The target is a lactococcin 972 family bacteriocin.

Target sequence: MNTKDGTQMNVKKVMAGVALTGALVTAGAGAANAWTQWPVEGGTWNYGYNAGVYSDYINSTCHGSSVYTDWGNSISVNTPPDKWANAWHTGNTWTHNSWYYRTC

Starting antibody Fv, with each chain numbered sequentially: VH: EVQLVQSGAEVKKPGSSVKVSCKASGGTFSNYDISWVRQAPGQGLEWMGGIAPIDGTTNYAQKFQGRVTITADESTSTAYMELSSLRSEDTAVYYCARRLIDEGNWEVGFDSWGQGTLVTVSS VL: NFMLTQPHSVSESPGKTVTISCTRSSGKISLNYVYWYQQRPGSAPTTVIYRDDERPSGVPDRFSGSIDSSSNSASLTISGLKTEDEADYYCQSILNSFTPIVFGGGTKLTVL

A model of the two together, with the target as the first chain:
């Protein structure tokens, strides 16, 4: 957990009802199996399928990532600047899947 | 508490196959990702691959692709690792290990290990 | 991909402090979490550090982990060494979610 940001927002309260300041993506048939975006909040967001569903996010501020499927979810810890937040869970093209990134 | 109990030691001839079992007790088996890690005598740990038991999704280290098959039987809470075309270099202790996949935190690291299964490949 | 390099062996006297390094061959070690395992002779490994510097329940606070970006390495530090700490120690990391798991080569700690 990084503590070096000069402005200490209570990110847990901002995130409590919403692991979801980022985009929600669902995959369609015949679509690419992995995507990269550069969110307006900064950083690099890689997400998609790799033997399940994954969401990897790196940013220069406190951040995280998460995935949800019909079989459960995976939510990264709040991750310090300049380290990949990782989330992976079992899922396939027949499960209802969602991918998220967040800032803290 | 989760325990991983593996099948007993085996002696095999080159060219044959071995299938090692790993029975989990405690917790919900489908909540775990089971990996197989081997350790040759006097050597370090080497990851072979893993499986998510809920749907059988597998991932194999490139070195073992084509020779290793990892399966799981949710009804018996047991994972299996089968290694084919055995060579003397495959003599090792084979461990199963789990990663917890649950709400809140995804972990790459292992939190439980089986006791290990010695597989000896000799002519 | 990358390798994690550890010294083959280290030794130190009871009550002293030892540091075991884990150097990543390519890519920045700080970009991904590092985990540490202890393996006593004849036993399966156990986790002593997860996510760079966090201790599982039951691991004494004399075990600590750290990251040094300038040397591109992780370190396991054991203070107040006890004879029971004599074991092999392995670091571990990854590139990204569900990629191959990489172990360091292992370090034999001798407490003399």
């Amino acid at each position: 957990m990084n503590t070096k940001d000069g402005t200490q927002m209570n990110v847990k309260k901002v995130m409590a009802g919403v692991a979801l300041t980022g985009a929600l993506v669902t995959a369609g048939a015949g679509a690419a199996n992995a995507w990269t975006q550069w969110p307006v909040e900064g950083g690099t967001w890689n997400y998609g399928y790799n033997a399940g569903v994954y969401s990897d996010y790196i940013n220069s501020t406190c951040h995280g990532s998460s995935v949800y499927t019909d079989w459960g979810n995976s939510i990264s810890v709040n991750t310090p600047p300049d380290k990949w937040a990782n989330a992976w869970h079992t899922g396939n093209t027949w499960t209802h899947n969602s991918w998220y990134y967040r800032t803290c | 508490e989760v325990q991983l109990v593996q099948s007993g030691a085996e002696v095999k001839k080159p060219g044959s196959s071995v299938k090692v079992s790993c029975k989990a007790s405690g917790g919900t088996f489908s909540n775990y990702d089971i990996s197989w890690v081997r350790q040759a005598p006097g050597q370090g740990l080497e990851w072979m691959g893993g499986i998510a038991p809920i749907d059988g999704t597998t991932n194999y280290a490139q070195k073992f692709q084509g020779r290793v098959t990892i399966t799981a039987d949710e009804s018996t809470s047991t994972a299996y690792m089968e290694l084919s075309s055995l060579r003397s270099e495959d003599t090792a202790v084979y461990y199963c290990a789990r990663r917890l996949i649950d709400e809140g935190n995804w972990e790459v690291g292992f939190d439980s290990w089986g006791q290990g299964t010695l597989v000896t490949v000799s002519s | 991909n990358f390798m994690l390099t550890q010294p083959h062996s280290v030794s130190e006297s009871p009550g002293k402090t030892v540091t075991i390094s884990c150097t990543r061959s390519s890519g920045k070690i700080s970009l991904n979490y590092v985990y540490w395992y202890q393996q006593r002779p004849g036993s399966a490994p156990t986790t002593v550090i997860y996510r760079d510097d966090e201790r599982p329940s039951g691991v004494p606070d004399r075990f600590s982990g750290s990251i040094d970006s300038s040397s591109n390495s992780a370190s396991l530090t054991i203070s107040g060494l006890k004879t029971e700490d004599e074991a092999d120690y392995y670091c571990q990391s990854i590139l990204n979610s569900f990629t191959p798991i990489v172990f360091g080569g292992g370090t034999k700690l001798t407490v003399l």

All structures and outcomes here are computed predictions, not laboratory measurements.

## Candidate 1

Q: VL Ser97 hydrogen-bonds to target Asp56 and the backbone of Ala87. Does Ser97→His give better predicted affinity than the starting design has?

A: No, poorer affinity. Histidine bonds to target Asn50 and Asp56 and lies against Tyr54 and Trp88, but VH Ile54 and Asp55 lose their contacts. The larger ring may shift the antibody. The starting design remains the current lead.

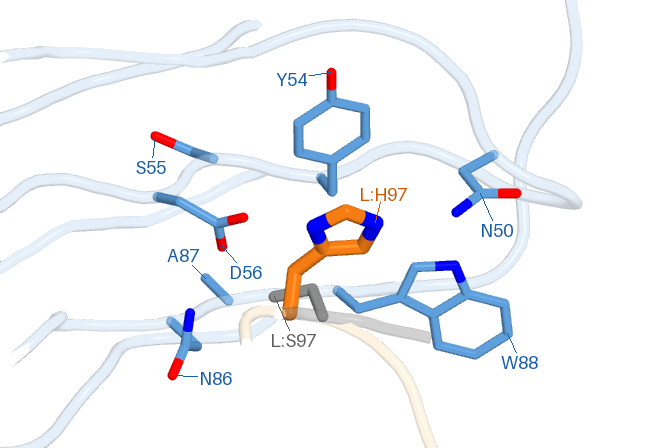
VL Ser97→His, with the old side chain gray, the new one orange, and target residues including Asn50, Asp56 and Trp88 blue. The close-ups each come from a single predicted structure, whose polar contacts are dashed; the description keeps to bonds found in a majority of the models.

## Candidate 2

Q: VH Asn105 only grazes target Ile75 and Val77. True or false: Asn105→Leu costs some binding.

A: False; predicted binding improves, and this becomes the current lead. Leucine's own contact stays light, but VH Trp106 now meets target Ala87, and VL Tyr33 meets target Val77. A nonpolar side chain probably suits these hydrophobic neighbors better.

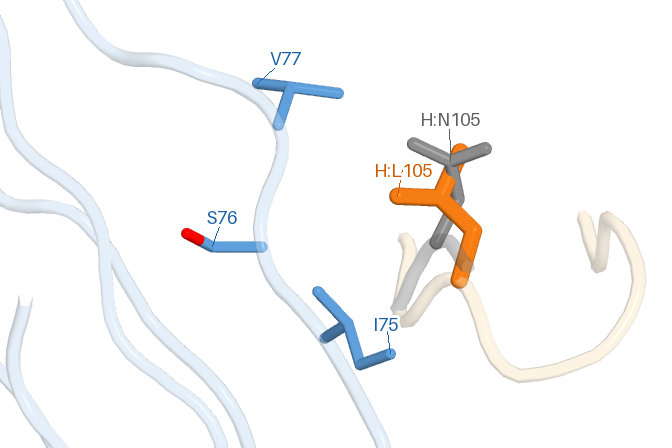
VH Asn105→Leu beside target Ile75, Ser76 and Val77.

## Candidate 3

Q: VL Tyr33 rests against target Val77 and Lys83. Is Tyr33→Val an improvement?

A: No, a large predicted regression. The complex cannot be modelled reliably, so its contacts are unknown. Valine is probably too short to span the two loop residues as the ring does.

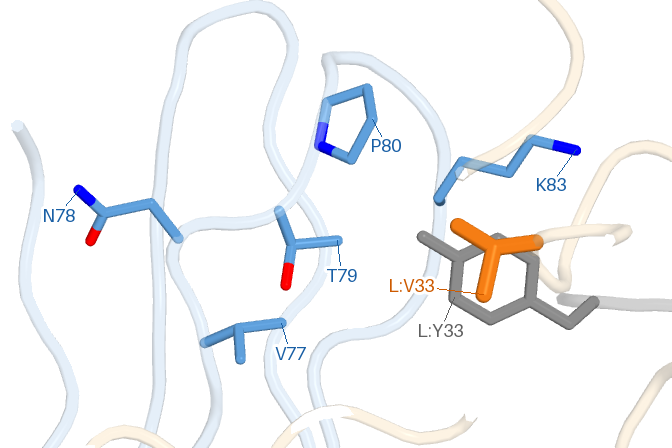
VL Tyr33→Val near target Val77, Pro80 and Lys83.

## Candidate 4

Q: VL Asn96 brushes target Asp56 and Asn86. Is Asn96→Ser harmful or helpful?

A: Neither, apparently: predicted binding is about equal, and the current lead stands. Serine brushes the same pair while nearby contacts rearrange, suggesting that the amide contributes little.

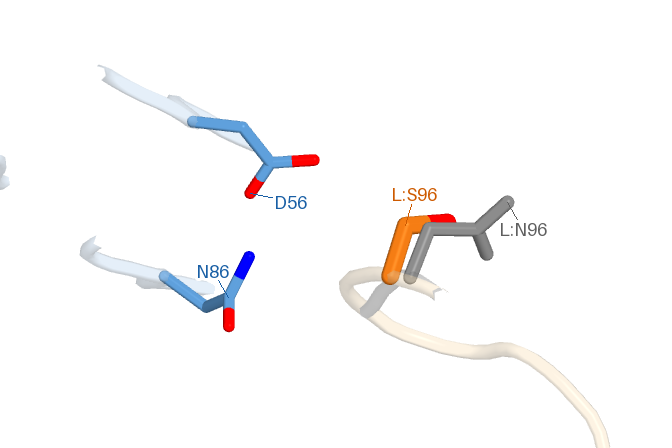
VL Asn96→Ser near target Asp56 and Asn86, with the old binder overlaid on the new pose.

## Candidate 5

Q: VL Leu31 lies against target Trp84, and their backbones share a hydrogen bond. Does Leu31→Asp give better affinity than the current lead has?

A: No, far poorer predicted affinity. Both interactions persist, so contacts alone do not explain it. Placing a charge against the indole ring may carry a steep cost in lost hydration.

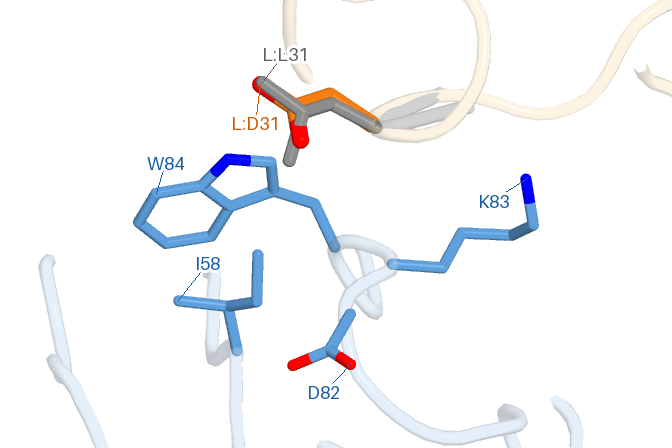
VL Leu31→Asp near target Ile58, Asp82 and Trp84.

## Candidate 6

Q: VL Asn96 has only marginal contact with target Asp56 and Asn86. True or false: Asn96→Tyr costs some binding.

A: True, and the predicted loss is large. No dependable placement of the antibody emerges. A bulky ring may not fit this part of CDR-L3, beside the contact residues VL Ser97 and Phe98.

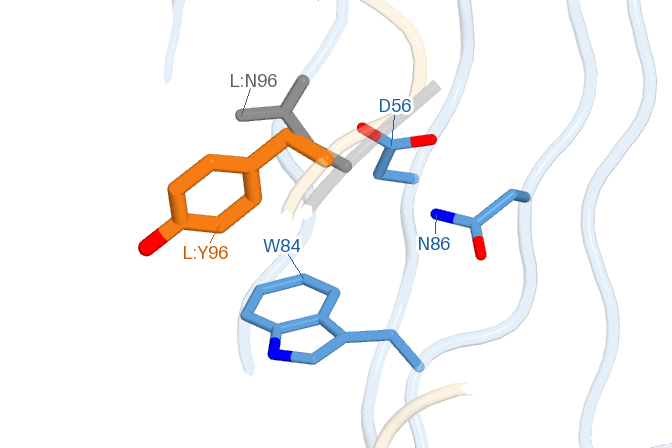
VL Asn96→Tyr overlaid on the earlier design's pose, near target Asp56, Trp84 and Asn86.

## Candidate 7

Q: VL Leu31 holds target Trp84 through packing and a backbone bond. Does Leu31→Trp represent an improvement?

A: No, predicted binding regresses. Tryptophan keeps both interactions, but contacts shift around VL Ser97 and Phe98, and VH Trp106 leaves target Ser74. The extra bulk may nudge the interface out of position.

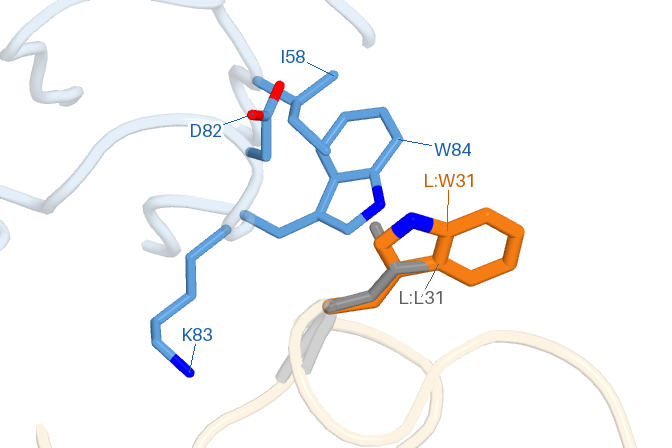
VL Leu31→Trp near target Ile58, Lys83 and Trp84.

## Candidate 8

Q: VL Ile94 scarcely reaches target Asn86. Is Ile94→Tyr harmful or helpful?

A: Helpful, according to the prediction, and it joins VH Leu105 in the current lead. Tyrosine also scarcely reaches the target. Among other shifts, the VL Asn32 backbone gains a hydrogen bond to target Lys83, and VL Ser97 gains one to target Ala87. The benefit may be indirect, with the ring supporting the VL loops.

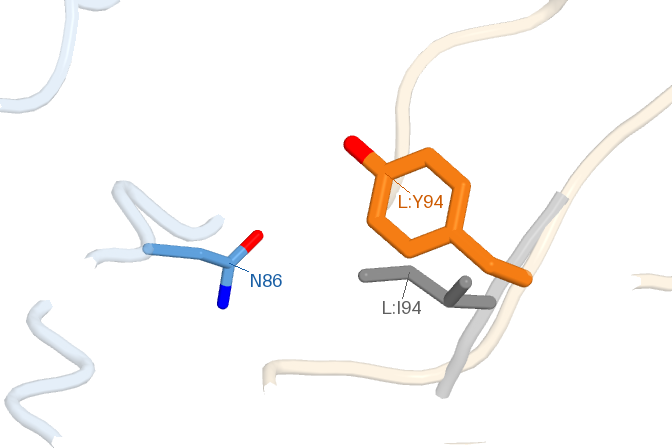
VL Ile94→Tyr beside target Asn86.

## Candidate 9

Q: VH Asp55 sits against target Thr90. Does Asp55→Trp give better affinity than the current lead has?

A: No, much poorer modelled affinity. Tryptophan reaches target Trp71, but VH Ala52 loses target Trp88, and VH Ile54 loses target Trp71 and Thr90. The large ring seems to pry CDR-H2 away.

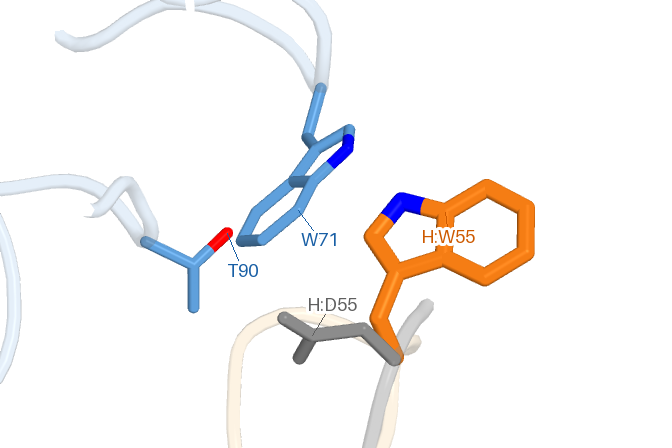
VH Asp55→Trp near target Trp71 and Thr90, with the old binder overlaid on the new pose.

## Candidate 10

Q: VH Trp106 pairs its backbone with that of target Ile75 and covers target Asn86, Ala87 and Trp88. True or false: Trp106→Met costs some binding.

A: True, predicted binding falls. The backbone bond survives, but the packing disappears. A slim, flexible methionine probably cannot replace a broad ring across this strand.

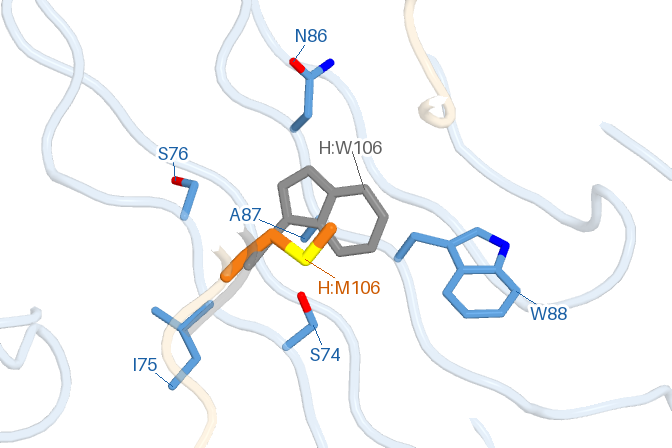
VH Trp106→Met near target Ile75, Asn86 and Trp88, with the old binder overlaid on the new pose.

## Candidate 11

Q: In the current lead, VL Ser97 hydrogen-bonds to target Asp56 and the Ala87 backbone. Is Ser97→Ala an improvement?

A: No, a predicted regression. Alanine touches target Trp88 but makes neither bond. Small size alone seems insufficient without the hydroxyl.

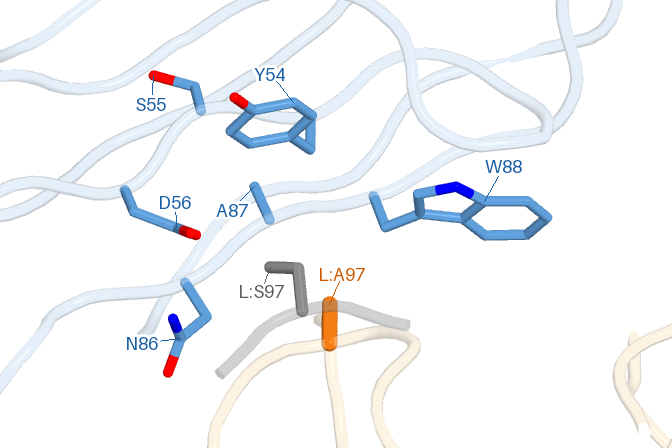
VL Ser97→Ala near target Asp56, Ala87 and Trp88.

## Candidate 12

Q: VL Asn96 still only skims target Asp56 and Asn86. Is Asn96→Gly harmful or helpful?

A: Helpful, apparently: computed binding improves, and the current lead takes on the mutation. Glycine just grazes target Asn86, and VL Ser97 loses its bond to target Ala87, so the contacts offer no explanation. Since serine is neutral and tyrosine very costly, glycine may permit a backbone shape that side chains hinder.

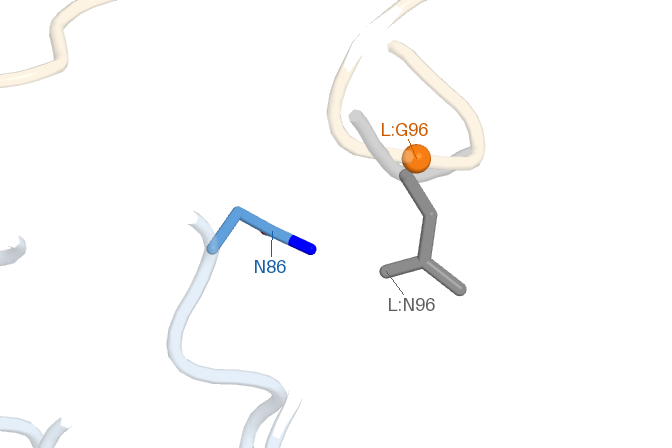
VL Asn96→Gly near target Asn86, with the old binder overlaid on the new pose.

## Candidate 13

Q: VH Ala52 nestles against target Trp88. Does Ala52→Arg give better affinity than the current lead has?

A: No, far poorer predicted affinity. Arginine keeps that contact, but VH Ile54 and Asp55 both lose target Trp71. The long, charged side chain probably crowds a close-fitting spot.

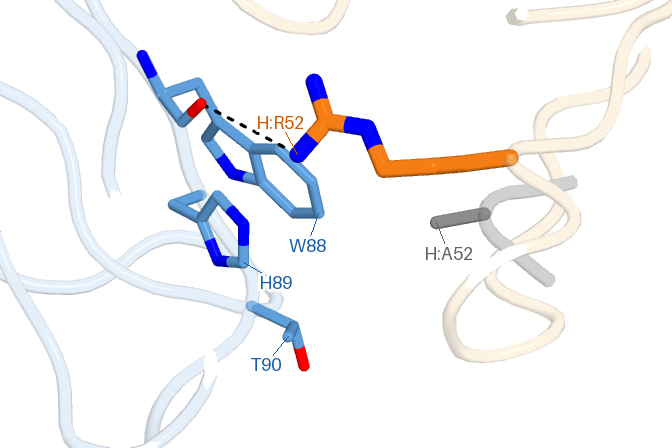
VH Ala52→Arg near target Trp88, His89 and Thr90.

## Candidate 14

Q: VL Ser97 now hydrogen-bonds to target Asp56 and leans on Asn86. True or false: Ser97→Asn costs some binding.

A: True, predicted binding drops sharply. Asparagine still bonds to target Asp56 but lies against Tyr54 and Trp88 instead of Asn86. As with histidine, a larger polar group seems to fit poorly, though the contacts do not account for so steep a drop.

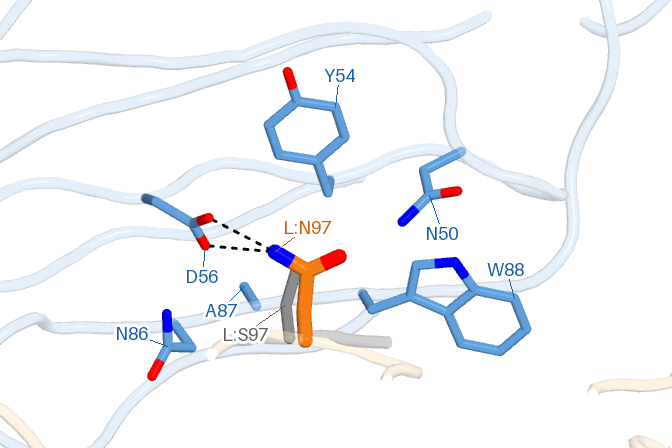
VL Ser97→Asn near target Tyr54, Asp56, Asn86 and Trp88.

## Candidate 15

Q: VL Leu31 still has its packing and backbone bond with target Trp84. Does Leu31→Ser represent an improvement?

A: No, a regression in predicted binding. Serine keeps the bond but loses the packing, probably because it offers too little nonpolar surface.

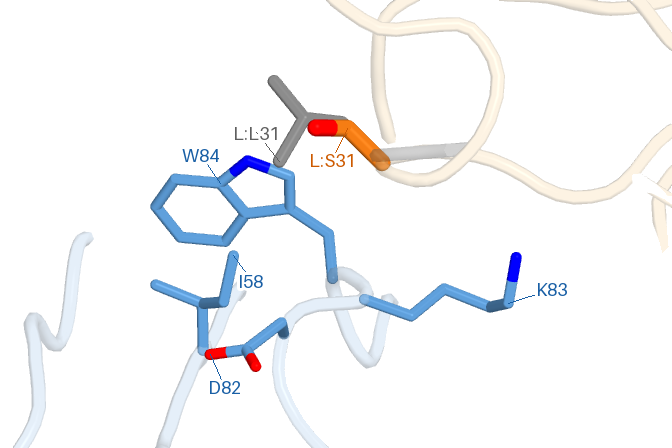
VL Leu31→Ser near target Ile58, Lys83 and Trp84.

## What the predictions favor

Candidate 12 is the best overall, carrying VH Asn105→Leu, VL Ile94→Tyr and VL Asn96→Gly. It is predicted to bind far better than the start, with a confidently modelled interface.

Its sequence: VH: EVQLVQSGAEVKKPGSSVKVSCKASGGTFSNYDISWVRQAPGQGLEWMGGIAPIDGTTNYAQKFQGRVTITADESTSTAYMELSSLRSEDTAVYYCARRLIDEGLWEVGFDSWGQGTLVTVSS VL: NFMLTQPHSVSESPGKTVTISCTRSSGKISLNYVYWYQQRPGSAPTTVIYRDDERPSGVPDRFSGSIDSSSNSASLTISGLKTEDEADYYCQSYLGSFTPIVFGGGTKLTVL

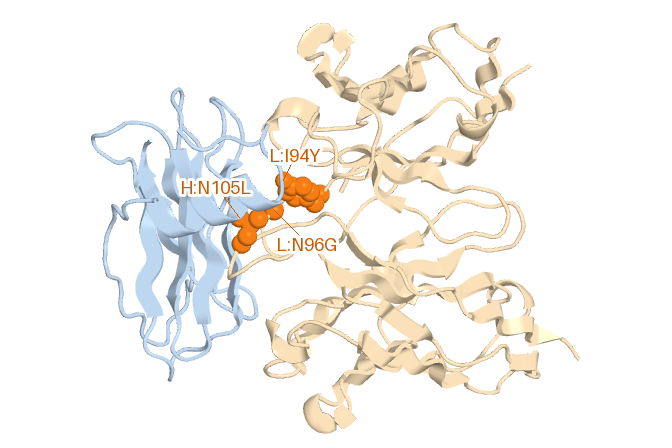
The whole final complex, with the target pale blue, the binder pale orange and side chains that differ from the start as orange spheres.

The predictions favor aromatic rings at VH Trp106, over the target's Asn86–Trp88 strand, and at VL Tyr33, across target Val77 and Lys83. They prefer medium-sized nonpolar side chains at VL Leu31, against target Trp84, and VH Leu105, against target Val77. Small residues suit the close approaches: VH Ala52 at target Trp88, and VL Ser97 with its hydroxyl at target Asp56. Tyrosine at VL 94 and glycine at VL 96 seem to help indirectly.

The modelled interface also includes backbone bonds from VH Gly104 and Trp106 to target Ile75, a salt bridge from VL Asp52 to target Lys83, and VL Phe98 against target Asn50, Ala51 and Trp88, although no candidate tests these directly.

The predictions disfavor added bulk at VH 52 and 55 or VL 31, 96 and 97, a small polar or acidic residue at VL 31, and loss of the VL Ser97 hydroxyl or the rings at VH 106 and VL 33.